Interviewer: The binder covers a surface of helices, strands and loops on antibiotic biosynthesis monooxygenase from Actinomycetaceae.

The target sequence is: MTFVNICALSYPQGAEKMIEERFAHRAEMVDTMEGFRAFKLLRPVEGENRYYVVTEWESEEAFNKYMEWRDTRPDPAKQPQNTGMEITLMNFETVEDTEVAGK

The starting binder, a 90-residue minibinder, is: GEEVLEKLKNPEFKRRYAQELLAYANYLYARMKEAEARGDEEEKRIYKKLFEAAFDLFLAIMFGGGEEDVRAAYERFEEEQRKLREFLAR

Backbone model:
Amino acid sequence: MTFVNICALSYPQGAEKMIEERFAHRAEMVDTMEGFRAFKLLRPVEGENRYYVVTEWESEEAFNKYMEWRDTRPDPAKQPQNTGMEITLMNFETVEDTEVAGK
Amino acid sequence: GEEVLEKLKNPEFKRRYAQELLAYANYLYARMKEAEARGDEEEKRIYKKLFEAAFDLFLAIMFGGGEEDVRAAYERFEEEQRKLREFLAR
């Protein structure tokens, strides 16, 4: 089991190449943090119109240590993010097949 | 300046500033495309550089390597802002 955070970012249509270049040029991102497992940048294709910045951590504790350091958490009372300029954070735990079938 | 950098240590200010930067980047991209459509290479270049600096600062705030990274990105962003102001004043 790992802990997964997704940061959903709206963006100006047409800027995909420039955005992806800026992500690629960063030499130091979260990947130097203790307990970090993986980083993915997902380009929207269908059913979603935002980029997803996905980070995977060996535990929620590892992610929380990172978040304590970066502290960019949204307001606990979430609002609809339909303005196109909002940042949304979503947290998940990975599950094995049988656990996904559970509650 | 230094006042903004100090405020960025506050989580609520940091979050709001990052959201405003993302919105600003969208505006800058649109201005860049407008200049491109007119064939104004100087104006296009200015908006492109500022878009890149704004987005770099956004990335430093949200995903970057710490206070030094944020400071460097902020200083580059302010410099590109100054260049736009000078261009618009001509």

How do they meet?

Designer: Mainly through the binder's second and third helices. They cover a greasy stretch of target helix bearing M18, I19 and F23, with the charged R22 and R26 alongside, and reach strand residues C7, L9, V53 and I87 and the loop around D71. All structures and outcomes here are computed, not measured.

Interviewer: Take a variant with R15M, D56P and I61L in the binder.

Designer: Predicted affinity decreases sharply, and no reliable binding pose emerges. Binder R15 and I61 only graze the target to begin with, whereas D56 forms a salt bridge with target R22. Proline removes that charge and tends to disrupt a helix, making it a likely culprit, though the three substitutions are not separated.

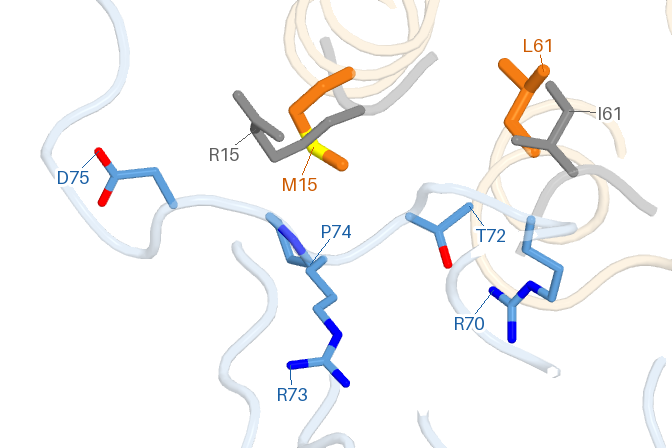
R15M and I61L near target R70, T72 and R73, with old side chains gray, new ones orange and target residues blue. In every panel, a dashed line is a polar contact in that particular model; the discussion ignores those that don't recur across predictions.

Interviewer: What about F55M, in the binder's third helix?

Designer: It is predicted to be harmful. The phenylalanine rests against target I19, R22 and F23. Methionine keeps R22 and reaches M85 but leaves the other two, which suggests that a slender chain covers this patch less well than a broad ring.

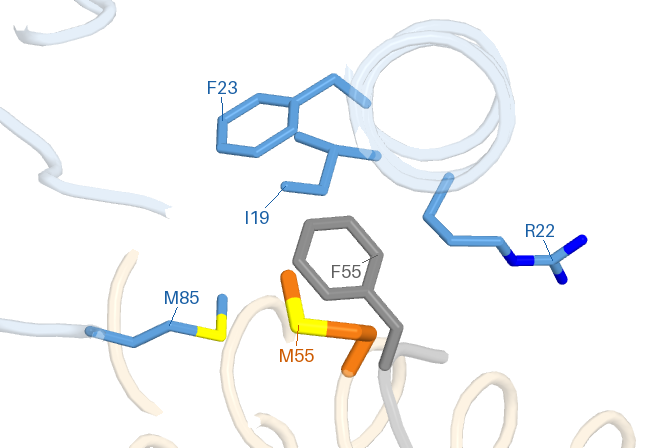
F55M with target I19, R22, F23 and M85.

Interviewer: And G65Y, in the loop after that helix?

Designer: Predicted affinity is essentially unchanged. The glycine hardly meets target R26 and W69, while tyrosine lies against target M29, and binder G64 gains a backbone hydrogen bond to target Y66. The added contacts bring no clear benefit, so the starting design remains the incumbent, our best so far.

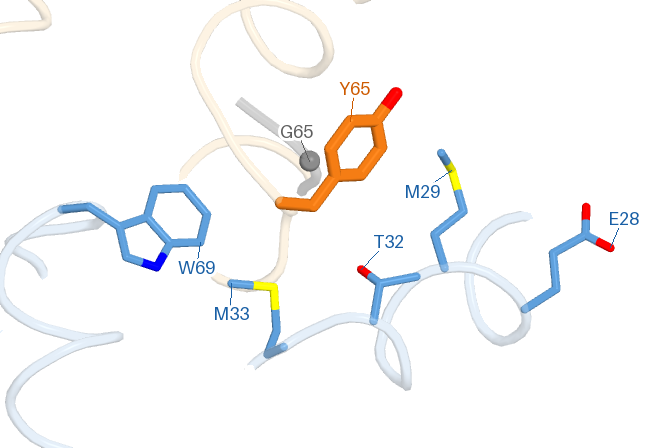
G65Y with target E28, M29, M33 and W69.

Interviewer: How does K48R fare?

Designer: That substitution is predicted to be harmless, with no gain either. Both long, positive side chains lean on target M18 from the binder's third helix. The salt bridge from binder D69 to target R26 disappears at no evident cost.

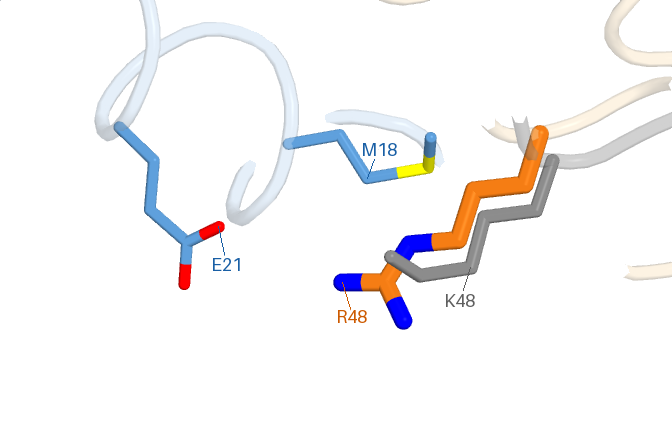
K48R with target M18 and E21.

Interviewer: Suppose the same helix gets F51Y.

Designer: Predicted affinity stays about level. Either ring sits against target M18, so the extra hydroxyl seems to be accommodated without contributing. The incumbent keeps its phenylalanine.

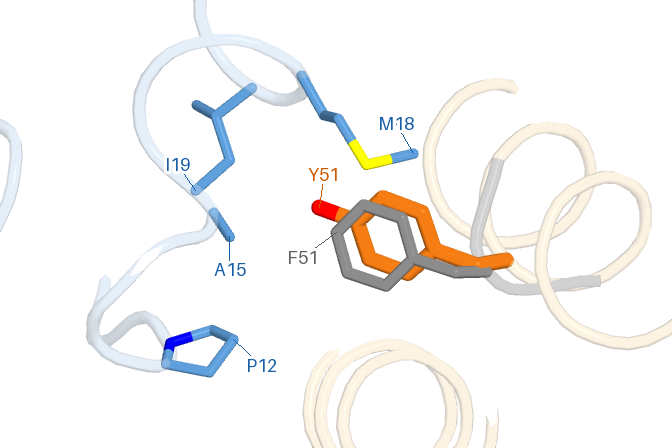
F51Y with target P12, A15, M18 and I19.

Interviewer: What does G64D do in the binder's loop?

Designer: Predicted affinity decreases. Glycine only brushes target R26, W69 and R70, whereas aspartate presses on M29 and W69. Binder R15 gains target T72, and binder D69 loses its salt bridge. That bridge also goes with the harmless K48R, so likelier explanations are a charge placed against nonpolar groups or the loss of glycine's backbone freedom.

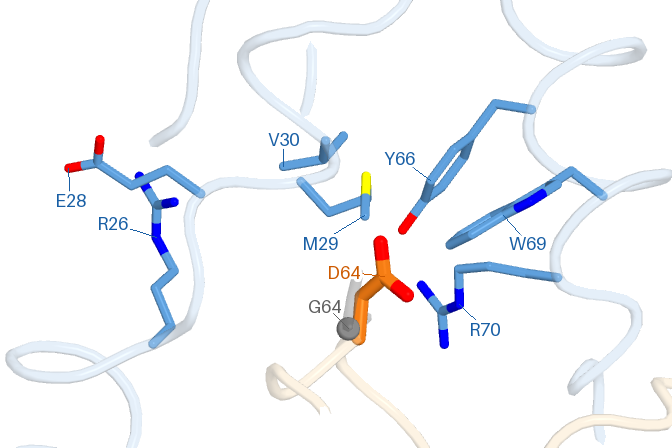
G64D with target R26, M29, W69 and R70.

Interviewer: And D56G on its own?

Designer: It is predicted to be very harmful, leaving no dependable pose. Glycine cannot replace the salt bridge to target R22, and it also favors helices poorly. Position 56 clearly matters in the prediction, but this variant cannot distinguish charge from helix stability.

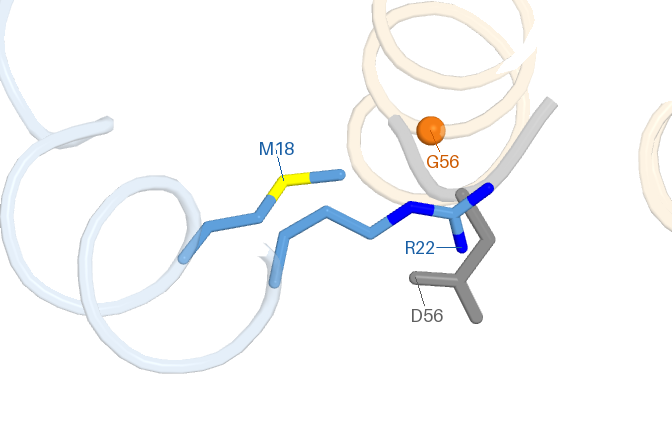
D56G with target M18 and R22.

Interviewer: Consider D56N, L59Y and A60F together.

Designer: The combination is predicted to be harmful. Asparagine hydrogen bonds to target R22 in place of the salt bridge. Binder Y59 retains leucine's contacts with target R22, F23 and R26 and adds a hydrogen bond to the backbone of A27. Binder F60 rests on R22, where alanine made little target contact, and binder D69 loses its bridge. The new contacts may fail to repay the lost charge pairing, though no single substitution can be blamed.

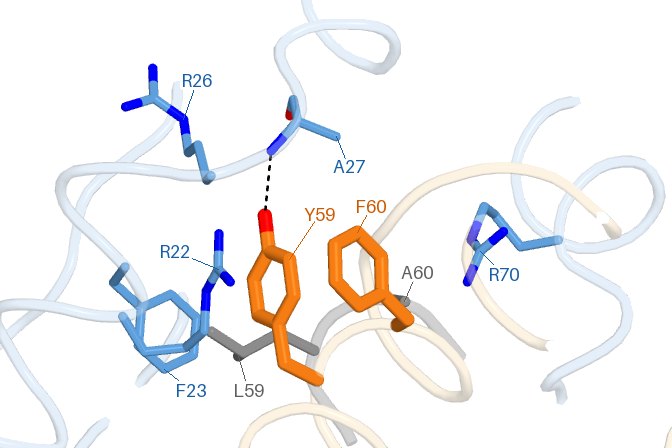
L59Y and A60F with target R22, F23, R26 and A27.

Interviewer: What happens with F55L?

Designer: Predicted affinity decreases. Leucine holds on to target I19 and R22 but misses F23. Methionine misses it too, so reaching that aromatic neighbor may be part of what makes phenylalanine suit this position.

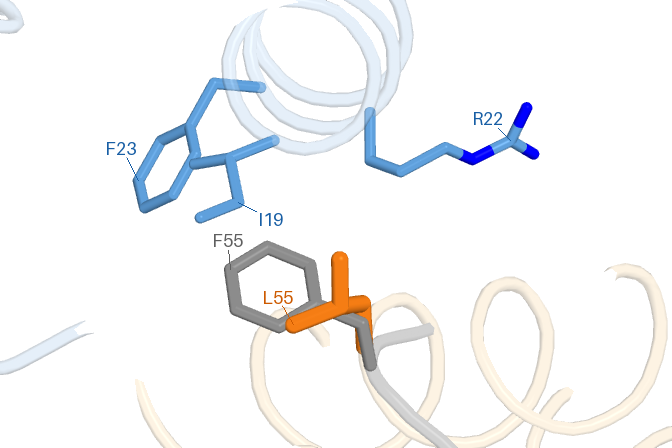
F55L with target I19, R22 and F23.

Interviewer: How about K14E, Y29F and F63I?

Designer: There is a large decrease in predicted affinity, and the binder shifts. Position 14 barely meets the target with either charge. Binder Y29 contacts target P12, G14, A15 and M18 and hydrogen bonds to the G14 backbone, but phenylalanine, lacking the hydroxyl, keeps only P12. At 63, isoleucine gives up target C7 and V53, lying on R22 and F23. Binder M32, K48 and F51 all leave target M18. A few contacts form elsewhere, but the substitutions together seem to loosen two separate anchors.

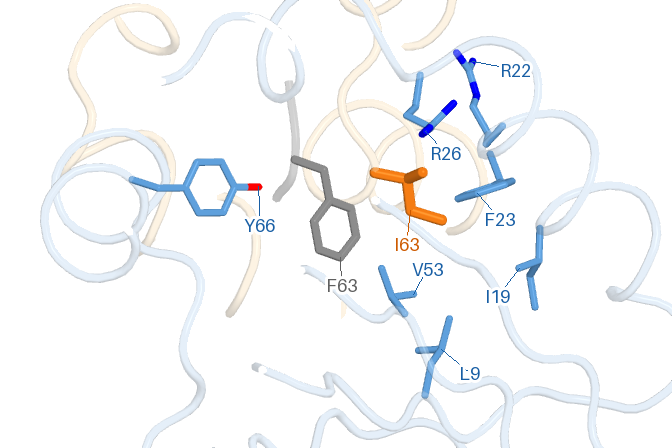
F63I with target R22, F23 and V53.

Interviewer: And Y29F combined with E52A and D56N?

Designer: This variant is predicted to be severely harmful, with no trustworthy pose. It removes the hydroxyl that bonds to target G14, shortens binder E52, which lies against target R22, and neutralizes that arginine's salt bridge partner. Any of these could contribute.

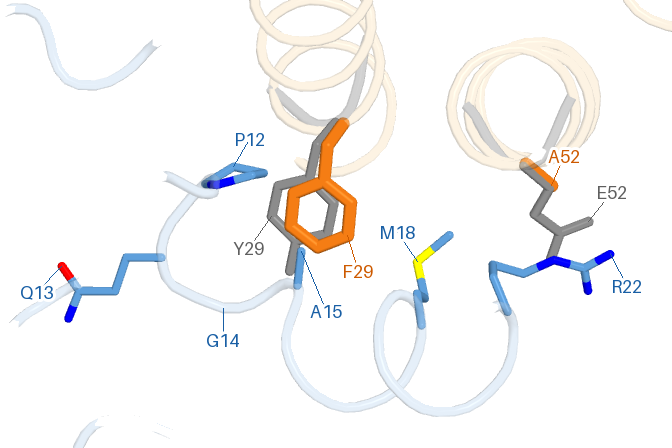
Y29F and E52A, laid onto the earlier design's pose, with target G14, A15, M18 and R22.

Interviewer: What about E67P, in the binder's fourth helix?

Designer: Predicted affinity increases, and this variant becomes the incumbent. The glutamate has no steady target contact, and proline only skims target W69. Elsewhere, binder R15 gains target T72, F63 gains target F39, and G64 makes a backbone hydrogen bond to target Y66, while binder D69 loses its bridge. Proline is often comfortable at the start of a helix, and its rigidity may help position the preceding loop.

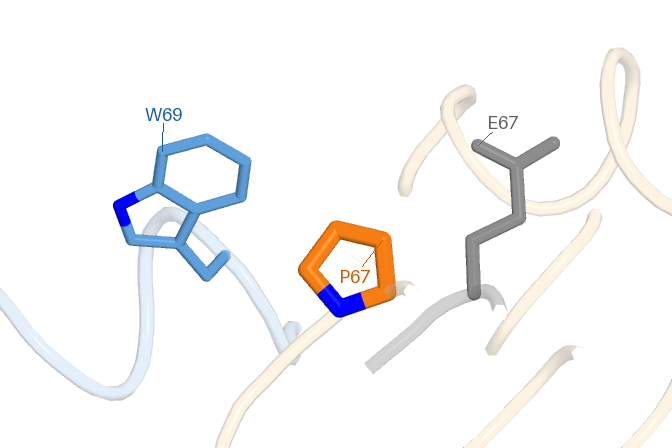
E67P with target W69.

Interviewer: With that proline carried forward, what does F63L do?

Designer: It is predicted to be strongly harmful. The phenylalanine reaches target C7, F39 and V53. Leucine keeps V53 but otherwise lies on F23 and R26, and binder G64 loses its bond to target Y66. Despite some gains elsewhere, the smaller side chain apparently fills this hydrophobic site less well than a ring.

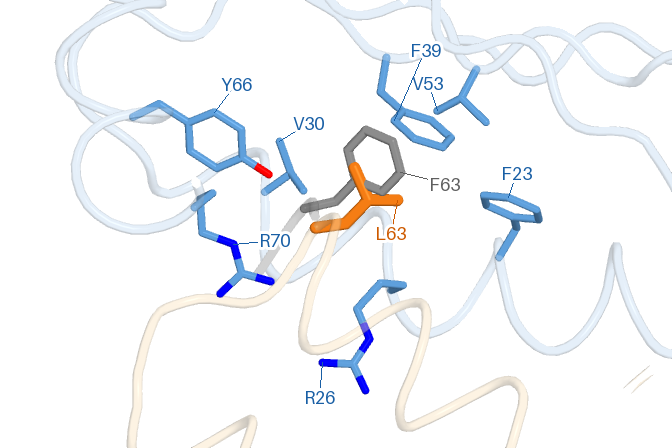
F63L with target F23, R26, F39 and V53.

Interviewer: Take P11A, F55M and D69E.

Designer: Together they decrease predicted affinity. Alanine keeps proline's contact with target D71, while glutamate at 69 loosens the aspartate's contact with target M29. Binder F55 now spans target L9, I19, R22, F23 and M85, of which methionine retains only R22. Other contacts shuffle, and binder Y29 loses a hydrogen bond to the target's A15 backbone. The result fits the earlier cost of F55M alone, although its companions may contribute.

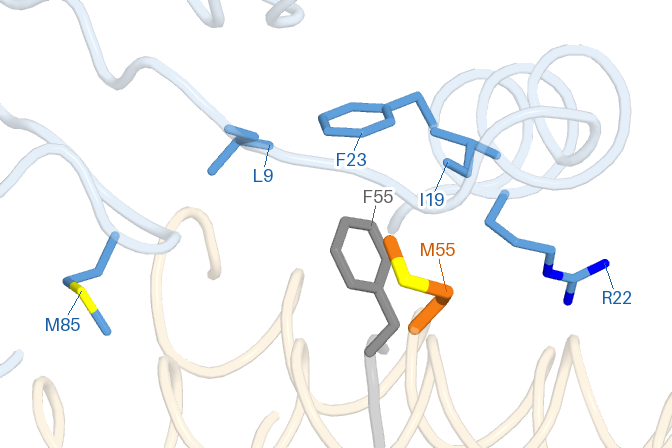
F55M with target L9, I19, R22, F23 and M85.

Interviewer: And D56P, F63L and G65R?

Designer: Predicted affinity decreases steeply, and the binder has no convincing placement. The variant gives up both the salt bridge to target R22 and the ring against target C7, F39 and V53. Those losses could suffice, so we learn little about arginine at 65, where glycine only grazes target M33.

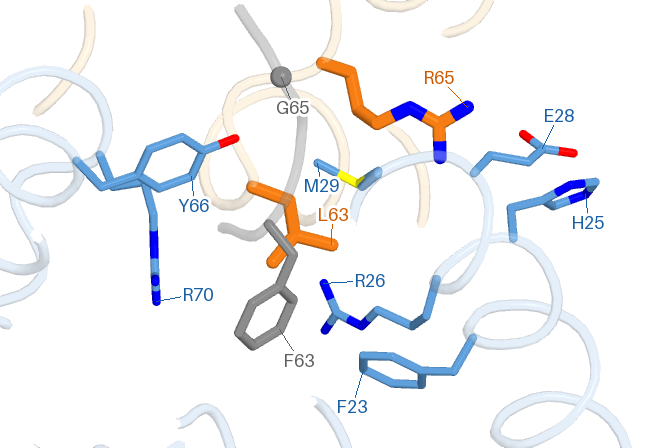
F63L and G65R with target F23, R26, M29 and Y66.

Interviewer: How do K14R, M62R and F63Y fare?

Designer: They are predicted to be helpful, and all three enter the incumbent. Binder K14 hydrogen bonds to the backbone of target W69, and arginine bonds to both W69 and D71. Binder M62 lies on target T72 and I87, whereas arginine hydrogen bonds to N5 and T72 and rests against M67 and L89. Binder Y63 keeps a ring on target V53, drops C7 and F39, and takes up a backbone bond to Y66.

Binder R15, A18 and G64 also gain contacts along target residues 70 to 72, though a few contacts elsewhere are lost. Arginine's reach and multiple hydrogen bond donors plausibly suit this polar loop, but the credit belongs to the trio.

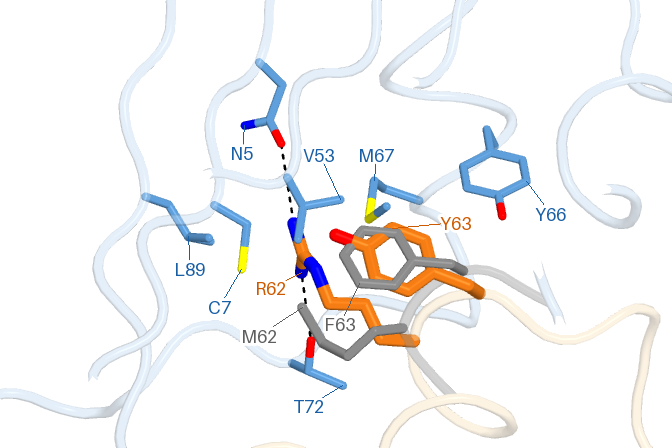
F63Y and M62R with target N5, V53, Y66, M67, T72 and L89.

Interviewer: What does D56N alone do to this incumbent?

Designer: The decrease in predicted affinity is large, and no reliable pose remains. Asparagine is nearly aspartate's size but neutral, which points to the charge pairing with target R22 as the important feature. The earlier variant combining it with L59Y and A60F keeps a pose and suffers less, possibly through its added contacts, though the background also differs.

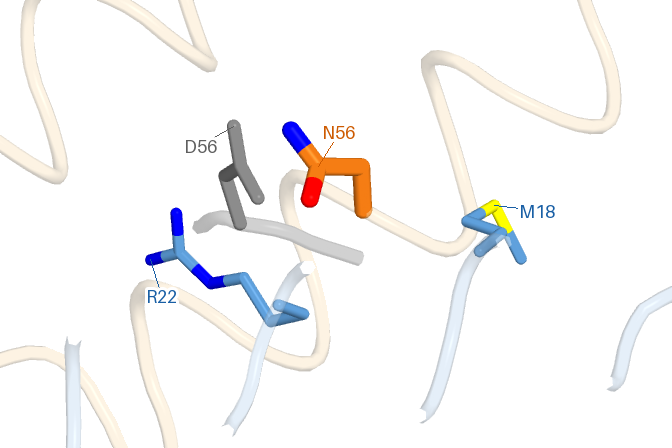
D56N with target M18 and R22.

Interviewer: And R15F, Q19N and L59I?

Designer: That set is predicted to be harmful. Binder R15 now lies along target D71, T72 and R73, forming a salt bridge with D71, while phenylalanine contacts only P74. Binder N19 settles on target P80, which glutamine merely brushes, and I59 keeps leucine's partners. Binder R14 and R62 each lose a hydrogen bond to the target loop, and A18 leaves it. A weaker hold there may outweigh the gains, including a backbone bond from binder Y63 to target V30.

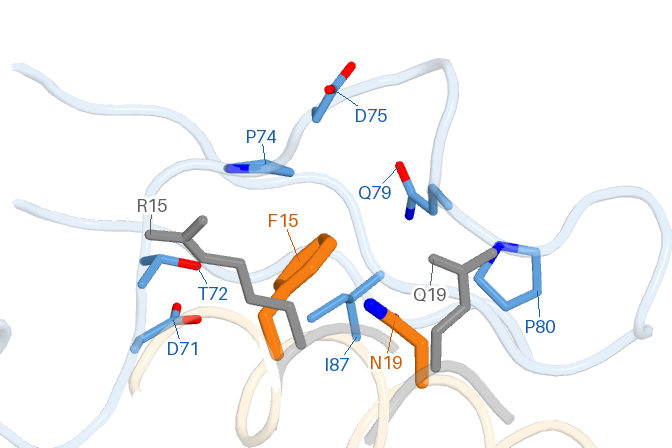
R15F and Q19N with target D71, T72, P74 and P80.

Interviewer: Which design comes out best overall?

Designer: The one carrying K14R, M62R, F63Y and E67P. Its predicted affinity is far higher than the starting binder's, and its interface is modelled with confidence.

Its sequence is: GEEVLEKLKNPEFRRRYAQELLAYANYLYARMKEAEARGDEEEKRIYKKLFEAAFDLFLAIRYGGGPEDVRAAYERFEEEQRKLREFLAR

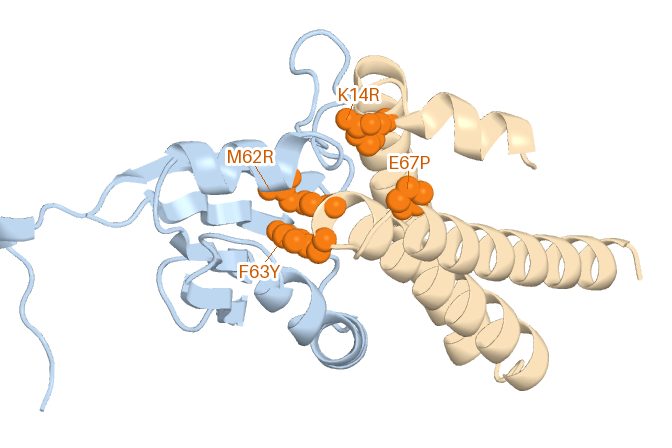
The final complex, with the target pale blue, the binder pale orange and side chains that differ from the start as orange spheres.

Interviewer: So what does this target want from a binder?

Designer: The predictions favor aspartate at binder position 56, opposite target R22, and aromatic rings on the hydrophobic surface: phenylalanine at 55, over target I19 and F23, and phenylalanine or tyrosine at 63, against target V53. They also favor proline at 67, probably for backbone shape.

With less certainty, because these positions change only in combinations, they favor binder Y29 bonding to the target backbone at G14, and arginines at 14, 15 and 62 engaging the target's loop from W69 to R73. Around target M18, binder position 48 accepts lysine or arginine, and 51 accepts phenylalanine or tyrosine.

The predictions weigh against removing the charge at binder position 56, replacing the rings at 55 or 63 with aliphatic chains, and putting aspartate in place of the glycine at 64.